The binder, a nanobody, covers a surface of bacterial NrdH-redoxin made mostly of loops, bordered by helices and a short stretch of strand. This surface includes the Cys-Pro-Tyr-Cys motif and mixes nonpolar side chains with exposed backbone and acidic residues.

Target sequence: MYMQIKIYSTPMCPYCHMLKDYLKGKGIQFEDINVATDEAAAEEMVKKSGQMGVPVSIIAKDDSTEEVIVGFDKARLNQILGIN

Starting nanobody: QVQLVESGGGLVQAGGSLRLACIASGRTSSLTAVAWFRQAPGKEREFVAAILSFAPLSYYGESVKGRFTISRDNAKNTVYLQMNRLKPEDTAVYFCAAITNWLFNAKEEENFDFWGQGTQVTVSS

Here is the predicted structure of the unmutated complex.
Amino acid sequence: MYMQIKIYSTPMCPYCHMLKDYLKGKGIQFEDINVATDEAAAEEMVKKSGQMGVPVSIIAKDDSTEEVIVGFDKARLNQILGIN
Amino acid sequence: QVQLVESGGGLVQAGGSLRLACIASGRTSSLTAVAWFRQAPGKEREFVAAILSFAPLSYYGESVKGRFTISRDNAKNTVYLQMNRLKPEDTAVYFCAAITNWLFNAKEEENFDFWGQGTQVTVSS
Repeated sequence: MYMQIKIYSTPMCPYCHMLKDYLKGKGIQFEDINVATDEAAAEEMVKKSGQMGVPVSIIAKDDSTEEVIVGFDKARLNQILGIN
Repeated sequence: QVQLVESGGGLVQAGGSLRLACIASGRTSSLTAVAWFRQAPGKEREFVAAILSFAPLSYYGESVKGRFTISRDNAKNTVYLQMNRLKPEDTAVYFCAAITNWLFNAKEEENFDFWGQGTQVTVSS
């Protein structure tokens, strides 16, 4: 199963850095979307997640399902991405 | 560790304008959002507008969209609410509030840790 991962973040956000470092350390590729410079992306994030803060992870699977993870939720990331 | 002081309230005739200011002091660099709420007599406190510190985004309550504009001046640690085409229904105590968490919905008053004491706005017909 192929997954596309978008991370909505801002340079100022400590939890965003922790999340991205965690995924990089596991060899997981993702698209980094800077909401400070992309208003349309920020609006999409709020629409899909129901919250205005960062980080938000959107994980799209090839069966057209999406998982929305609010914050750096390591347990849920591990479950969805198959990380042990 | 954050203190908020509102100013700019007063009496204005319907159709008029007022500009509210919310001056923040203390650990203002930790703020992620500032919002205005209002409470009319006998009513619950209602969301008016919010502005994020980390993105150029502002949000408005349905009843004020197109008439109110929220803005910020980071050099002065001040958030403004420009209120145009005021109606008697806008009469309320206006409160400034702030968030220091990174996960929040700025339309929900329970997300706000710091509150000002409020400023009265009265719109006469």

The nanobody's CDR2 region lies against target T10, M12, V35, A36, E39 and A42. Its CDR3 loop reaches target C13 to Y15, V70 and G71, and both regions meet the target loop from Q51 to V54. Numbering runs sequentially along each chain, and every mutation is in the binder. All structures and binding effects here are computed from modelled interfaces, not measured. The starting nanobody is the first lead.

## Trial 1

Binder L57 rests against target E39 and A42, while binder W102 covers target T10, M12 to Y15 and V54, with a backbone hydrogen bond to the last. What do L57S and W102F do?

Prediction: The variant is predicted to bind worse than the current lead and has no reliable pose. Both side chains shrink, so lost nonpolar packing is a plausible cause.

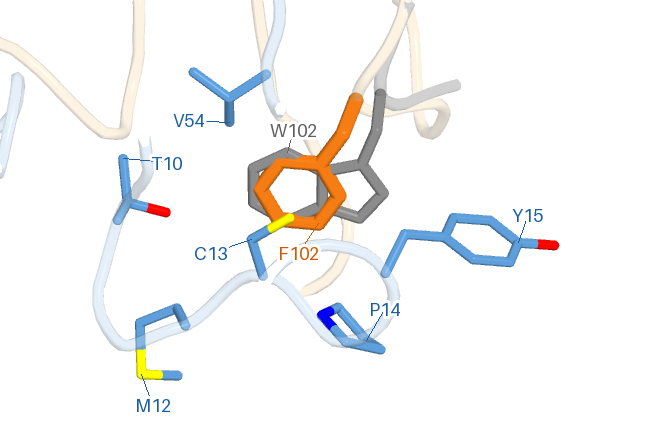
W102F beside target M12, P14, Y15 and V54, with the old side chain gray, the new one orange and target residues blue. Only one of the repeated predictions is pictured each time, with dashes for its possible hydrogen bonds; only those that persist from model to model count as bonds in the text.

## Trial 2

What if L57F enlarges the leucine touching target E39 and A42, while W102E puts an acid in place of the tryptophan over target C13 and P14?

Prediction: The modelled interface deteriorates sharply, and the binder cannot be placed with confidence. Burying a charge against this largely nonpolar patch is probably costly, though the bulkier residue 57 may contribute.

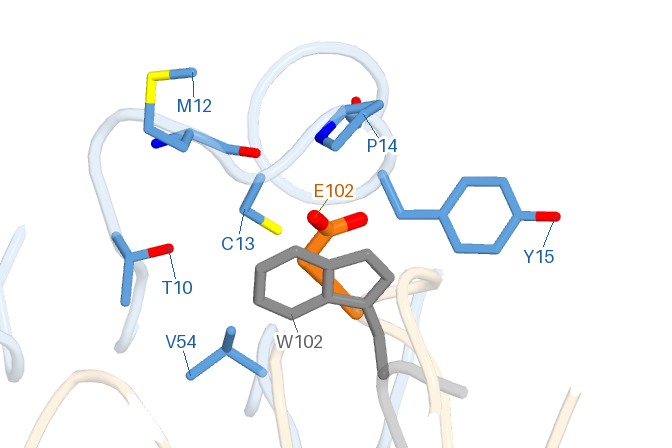
W102E among target T10, M12, C13, P14, Y15 and V54.

## Trial 3

Binder S53 grazes target M12, F54 lies on target T10, M12, V35 and V54, and P56 meets target A36. Binder F104 covers target M52 and G53, its backbone hydrogen bonding to Q51 and M52. How do S53L, F54Q, P56V and F104R fare?

Prediction: The calculation strongly disfavors them and yields no dependable pose. Exchanging two aromatic rings for polar side chains likely removes packing from both loops.

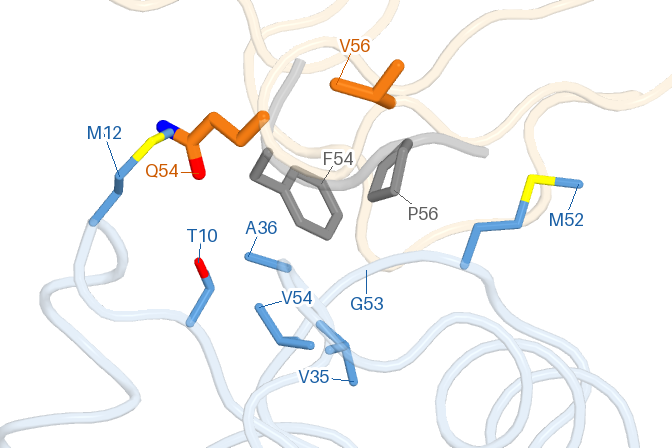
F54Q and P56V overlaid on the lead's pose, near target T10, V35, A36 and V54.

## Trial 4

S53Q lengthens the serine that brushes target M12, and L57M puts an unbranched side chain in place of the leucine against target E39 and A42. What follows?

Prediction: Predicted binding is improved, and this variant becomes the current lead. Binder Q53 makes no lasting target contact, while M57 keeps the leucine's partners. Flexible methionine may settle more easily against the helix, but the contacts do not explain the gain.

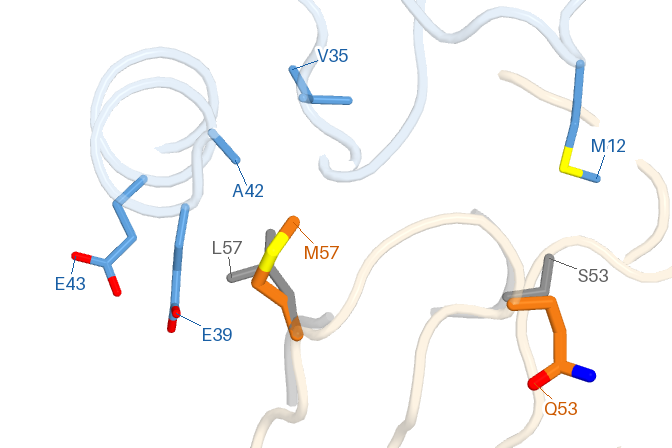
L57M and S53Q with target M12, V35, E39, A42 and E43.

## Trial 5

In the current lead, binder F54 touches target T10 and V35, and binder L103 touches target V54, V70 and G71. What is the effect of F54M and L103I?

Prediction: Predicted binding is greatly reduced, with no trustworthy pose. Both replacements are nonpolar, which suggests that shape matters here. Loss of the flat phenyl ring is one candidate, although the pair cannot be separated.

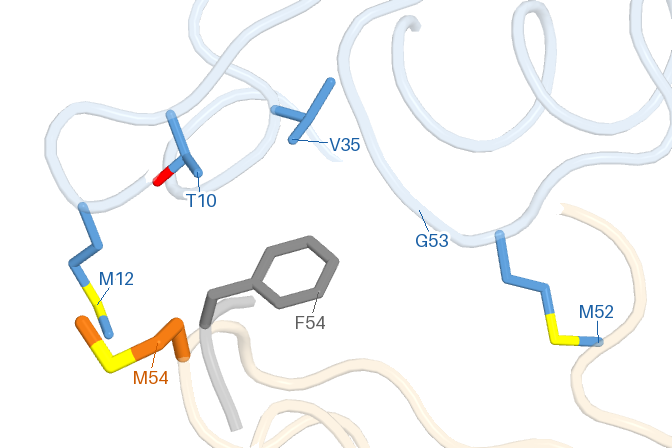
F54M superimposed on the lead's pose, beside target T10, M12 and V35.

## Trial 6

Binder P56 meets target A36, W102 covers the patch around target P14, L103 reaches target V70, and N105 skims target G50 and M52. What comes of P56G, W102F, L103A and N105S?

Prediction: This combination is predicted to bind much worse, and its position on the target is uncertain. Every side chain gets smaller, probably leaving gaps under CDR3, and glycine may loosen CDR2.

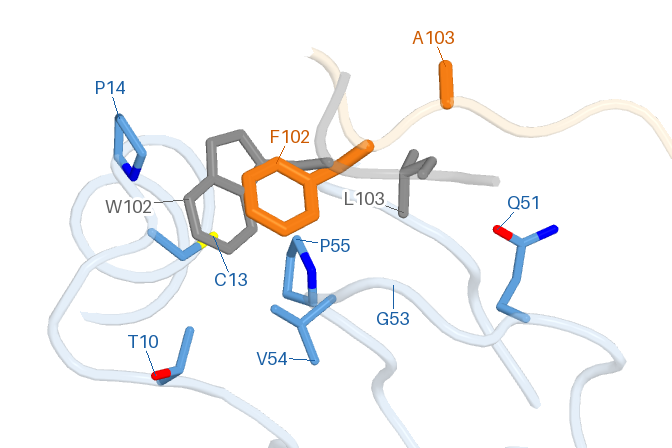
W102F and L103A laid over the lead's pose, with target C13, P14, G53 and V54.

## Trial 7

Binder F54 sits on target T10 and V35, Y59 on target M52, and both W102 and L103 on target V54. How does the design respond to F54L, Y59L, W102F and L103Q?

Prediction: The modelled interface deteriorates greatly, and no convincing pose emerges. Three aromatic side chains shrink and a leucine gives way to an amide, which likely reduces the nonpolar surface available for burial.

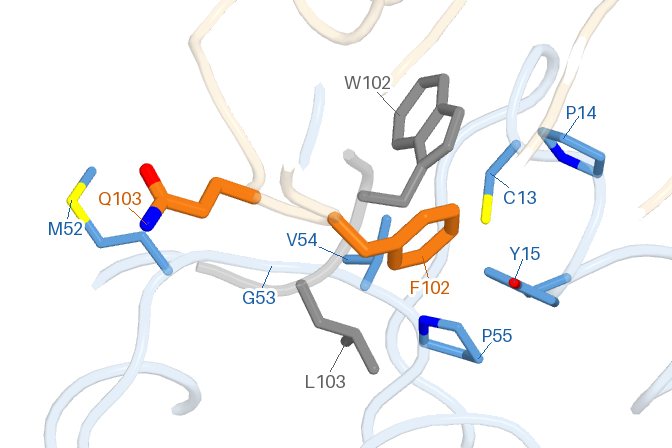
W102F and L103Q near target C13, P14, Y15 and V54.

## Trial 8

Binder W102 spans target T10, M12, C13, P14 and V54, next to L103 on target V54, V70 and G71. What happens with W102Y and L103Q?

Prediction: The pair is heavily disfavored by the calculation and lacks a settled pose. Tyrosine may not cover what the larger indole ring does, and glutamine may find no hydrogen bond partner among the valines.

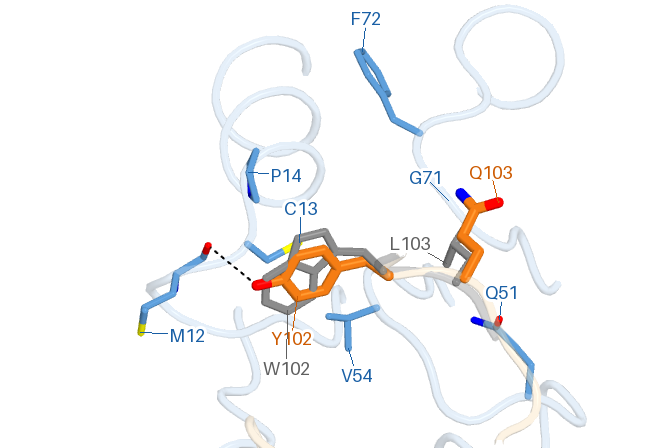
W102Y and L103Q alongside target M12, P14, V54 and G71.

## Trial 9

Binder L52, N105 and A106 each lightly touch target M52, and binder F54 leans on target T10 and V35. Where do L52P, F54D, N105E and A106G take the design?

Prediction: Predicted binding falls steeply, leaving no reliable contacts to inspect. Aspartate seems poorly suited to the phenyl ring's nonpolar seat, while proline and glycine could alter the loop backbones.

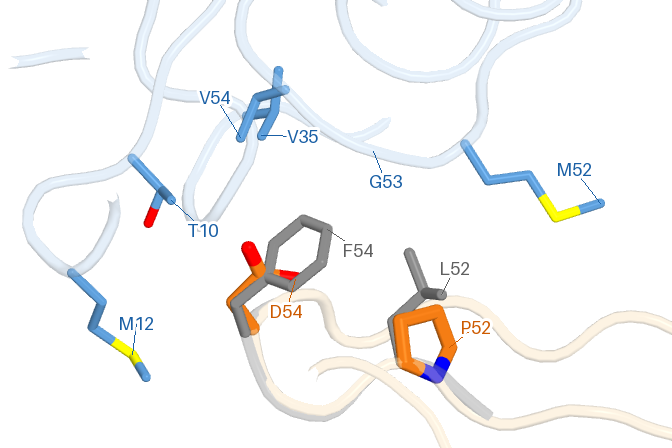
F54D and L52P placed on the lead's pose, near target T10, V35 and M52.

## Trial 10

Binder Y59 and F104 press on target M52, L52 only brushes it, and P56 contacts target A36. What results from L52R, P56S, Y59F and F104Y?

Prediction: The variant is predicted to bind far worse, without a well-defined pose. A new charge and a relocated hydroxyl may disturb packing around the target methionine, and losing proline may add flexibility.

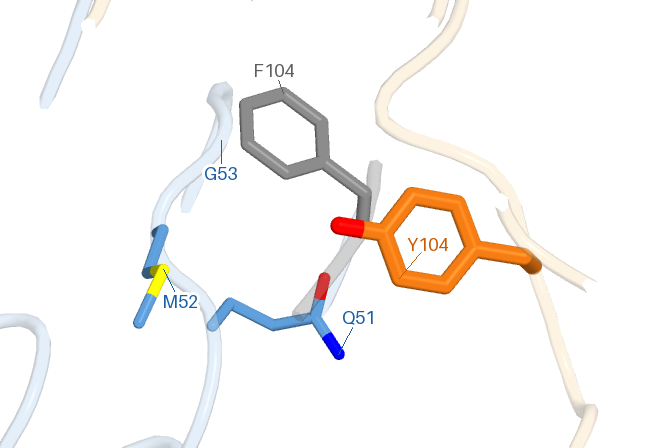
F104Y overlaid on the lead's pose, beside target Q51, M52 and G53.

## Trial 11

W102E and L103R put opposite charges where the binder touches the patch around target P14 and target V54, V70 and G71. How does this pair perform?

Prediction: It is strongly disfavored, and the calculation finds no secure placement. Although the charges cancel overall, each would probably have to shed water against a surface offering no countercharge.

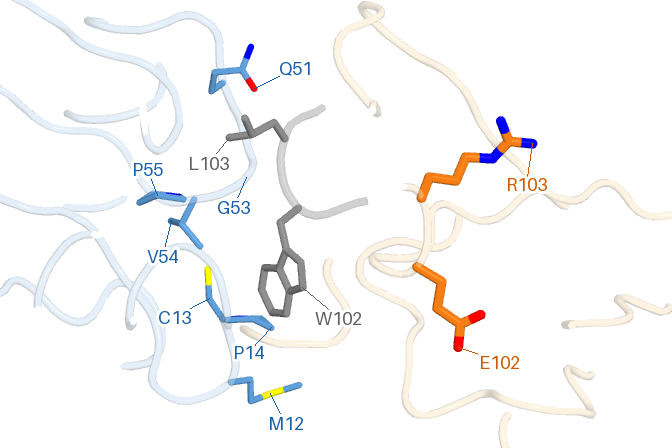
W102E and L103R mapped onto the lead's pose, with target M12, P14, Q51 and V54.

## Trial 12

Binder L52 grazes target M52, Y59 lies against it, M57 meets target E39 and A42, and L103 meets target V54, V70 and G71. What do L52I, M57L, Y59R and L103I bring?

Prediction: The modelled interface improves, and all four mutations pass into the current lead. Binder R59 forms a salt bridge with target E43 while staying against target M52, which binder I52 now contacts more fully. The restored L57 lies on target A42, E43 and V46, and I103 keeps its predecessor's partners. Elsewhere, binder F54 gains target G53 and V54, and A55 gains target V35.

Arginine plausibly suits this spot because its hydrocarbon stem can lie on methionine while its charged tip reaches glutamate. The gain, however, belongs to the whole set.

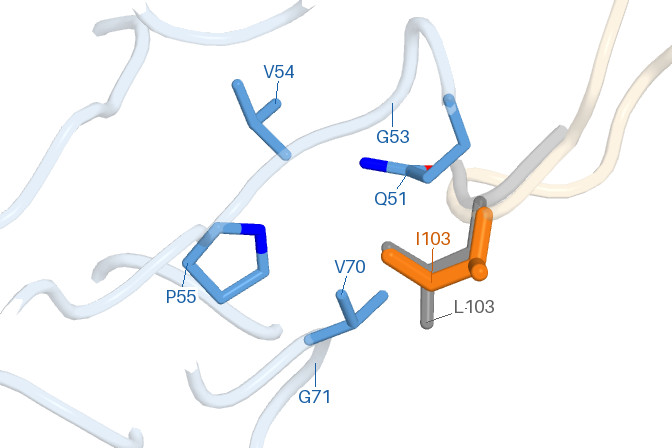
L103I among target G53, V54, P55, V70 and G71.

## Trial 13

Binder I52 and F104 now both contact target M52, P56 touches target A36 and E39, and L57 rests along target A42, E43 and V46. What about I52V, P56F, L57Y and F104I?

Prediction: Predicted binding is much reduced, and the pose is unresolved. Two new rings may crowd the target helix, while the smaller residues at 52 and 104 may cover the methionine less well.

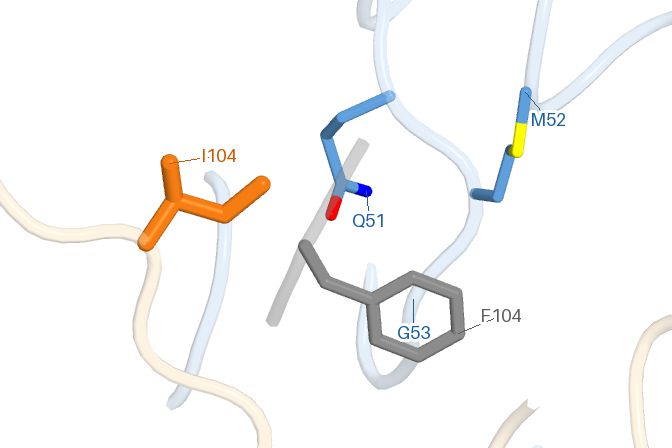
F104I set on the lead's pose, next to target Q51, M52 and G53.

## Trial 14

Binder F54 contacts target T10, V35, G53 and V54, and binder W102 spans target T10, M12 to Y15 and V54. What do the aromatic exchanges F54Y and W102F do?

Prediction: The modelled interface deteriorates severely. Binder Y54 gains a hydrogen bond to the backbone of target M52 but leaves target V35 and G53. Binder F102 retains the backbone bond to target V54 but no longer reaches target M12 or Y15. Even the unchanged binder F104 loses its hydrogen bonds to target Q51 and M52, along with its packing against M52. The new hydroxyl and smaller ring together appear to shift the fit, at a cost the added bond does not repay.

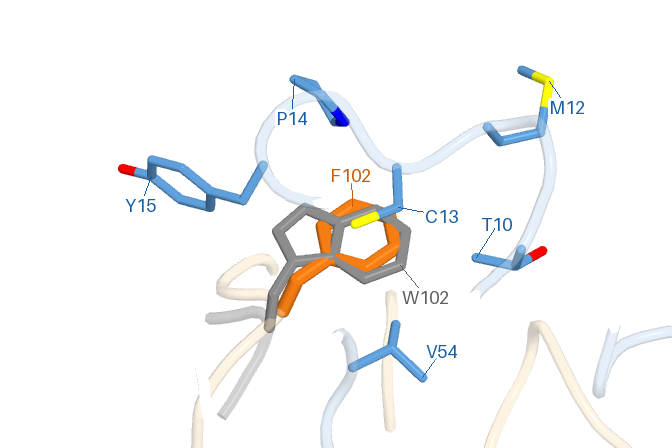
W102F with target T10, M12, C13, P14, Y15 and V54.

## Trial 15

Binder L57 lies on target A42, E43 and V46, and binder F104 runs along target Q51 to G53. How do L57D and F104M compare with the current lead?

Prediction: The variant is predicted to bind far worse and adopts no clear pose. Aspartate may be repelled by target E39 and E43, and methionine may not reproduce the ring's flat contact over target G53.

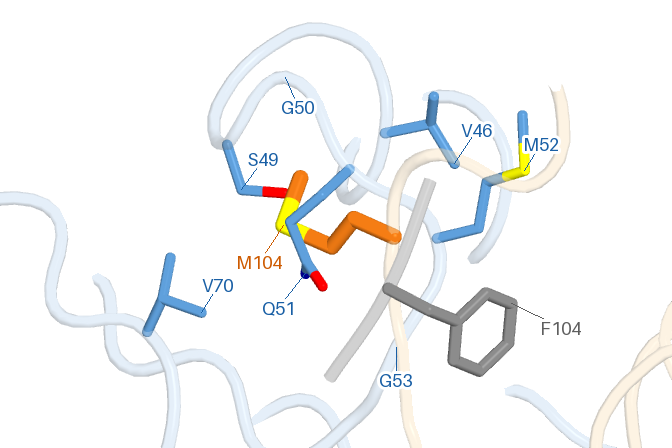
F104M superimposed on the lead's pose, near target V46, Q51, M52 and G53.

## Trial 16

Binder F104 covers target M52 and G53, and binder A106 also touches that methionine. What is the result of F104S and A106V?

Prediction: The calculation disfavors the pair by a wide margin, with no credible pose. Serine could in principle keep the backbone hydrogen bonds, but the ring's packing may be what holds them in place. Valine may also be too bulky for the alanine's space.

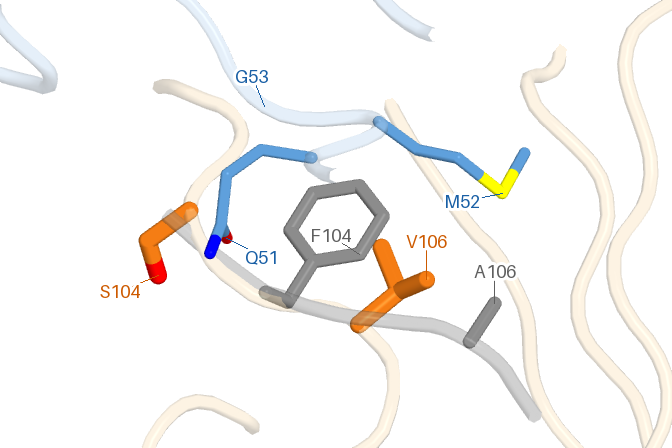
F104S and A106V beside target Q51, M52 and G53.

## What the predictions favor

The best design is the lead from trial 12, which differs from the start by L52I, S53Q, Y59R and L103I. It is predicted to bind far better than the starting nanobody, with moderate confidence in its modelled interface.

Final nanobody: QVQLVESGGGLVQAGGSLRLACIASGRTSSLTAVAWFRQAPGKEREFVAAIIQFAPLSRYGESVKGRFTISRDNAKNTVYLQMNRLKPEDTAVYFCAAITNWIFNAKEEENFDFWGQGTQVTVSS

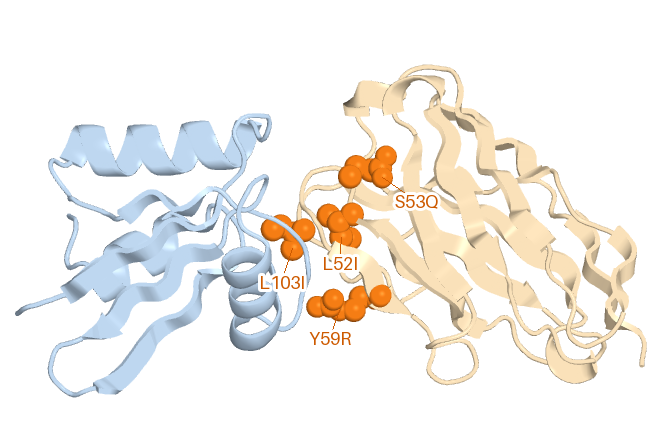
The whole final complex, with the target pale blue, the binder pale orange and side chains that differ from the start as orange spheres.

The predictions favor three aromatic anchors in the binder: W102 over the target's cysteine motif, F54 against target T10 and V35, and F104 over target M52 and G53. Binder W102 and F104 also pair their backbones with the target's. Every variant that changes an anchor is disfavored, even with another aromatic, although none changes one alone.

Around the anchors, the calculation prefers aliphatic binder residues: isoleucine at 52 beside target M52, leucine or methionine at 57 on the helix, and leucine or isoleucine at 103 near target V70. The best design also has R59 paired with target E43 and retains P56 and the small A106. The models argue against shrinking the anchors, placing charges on the nonpolar patches, or facing the target's acidic helix with another acid.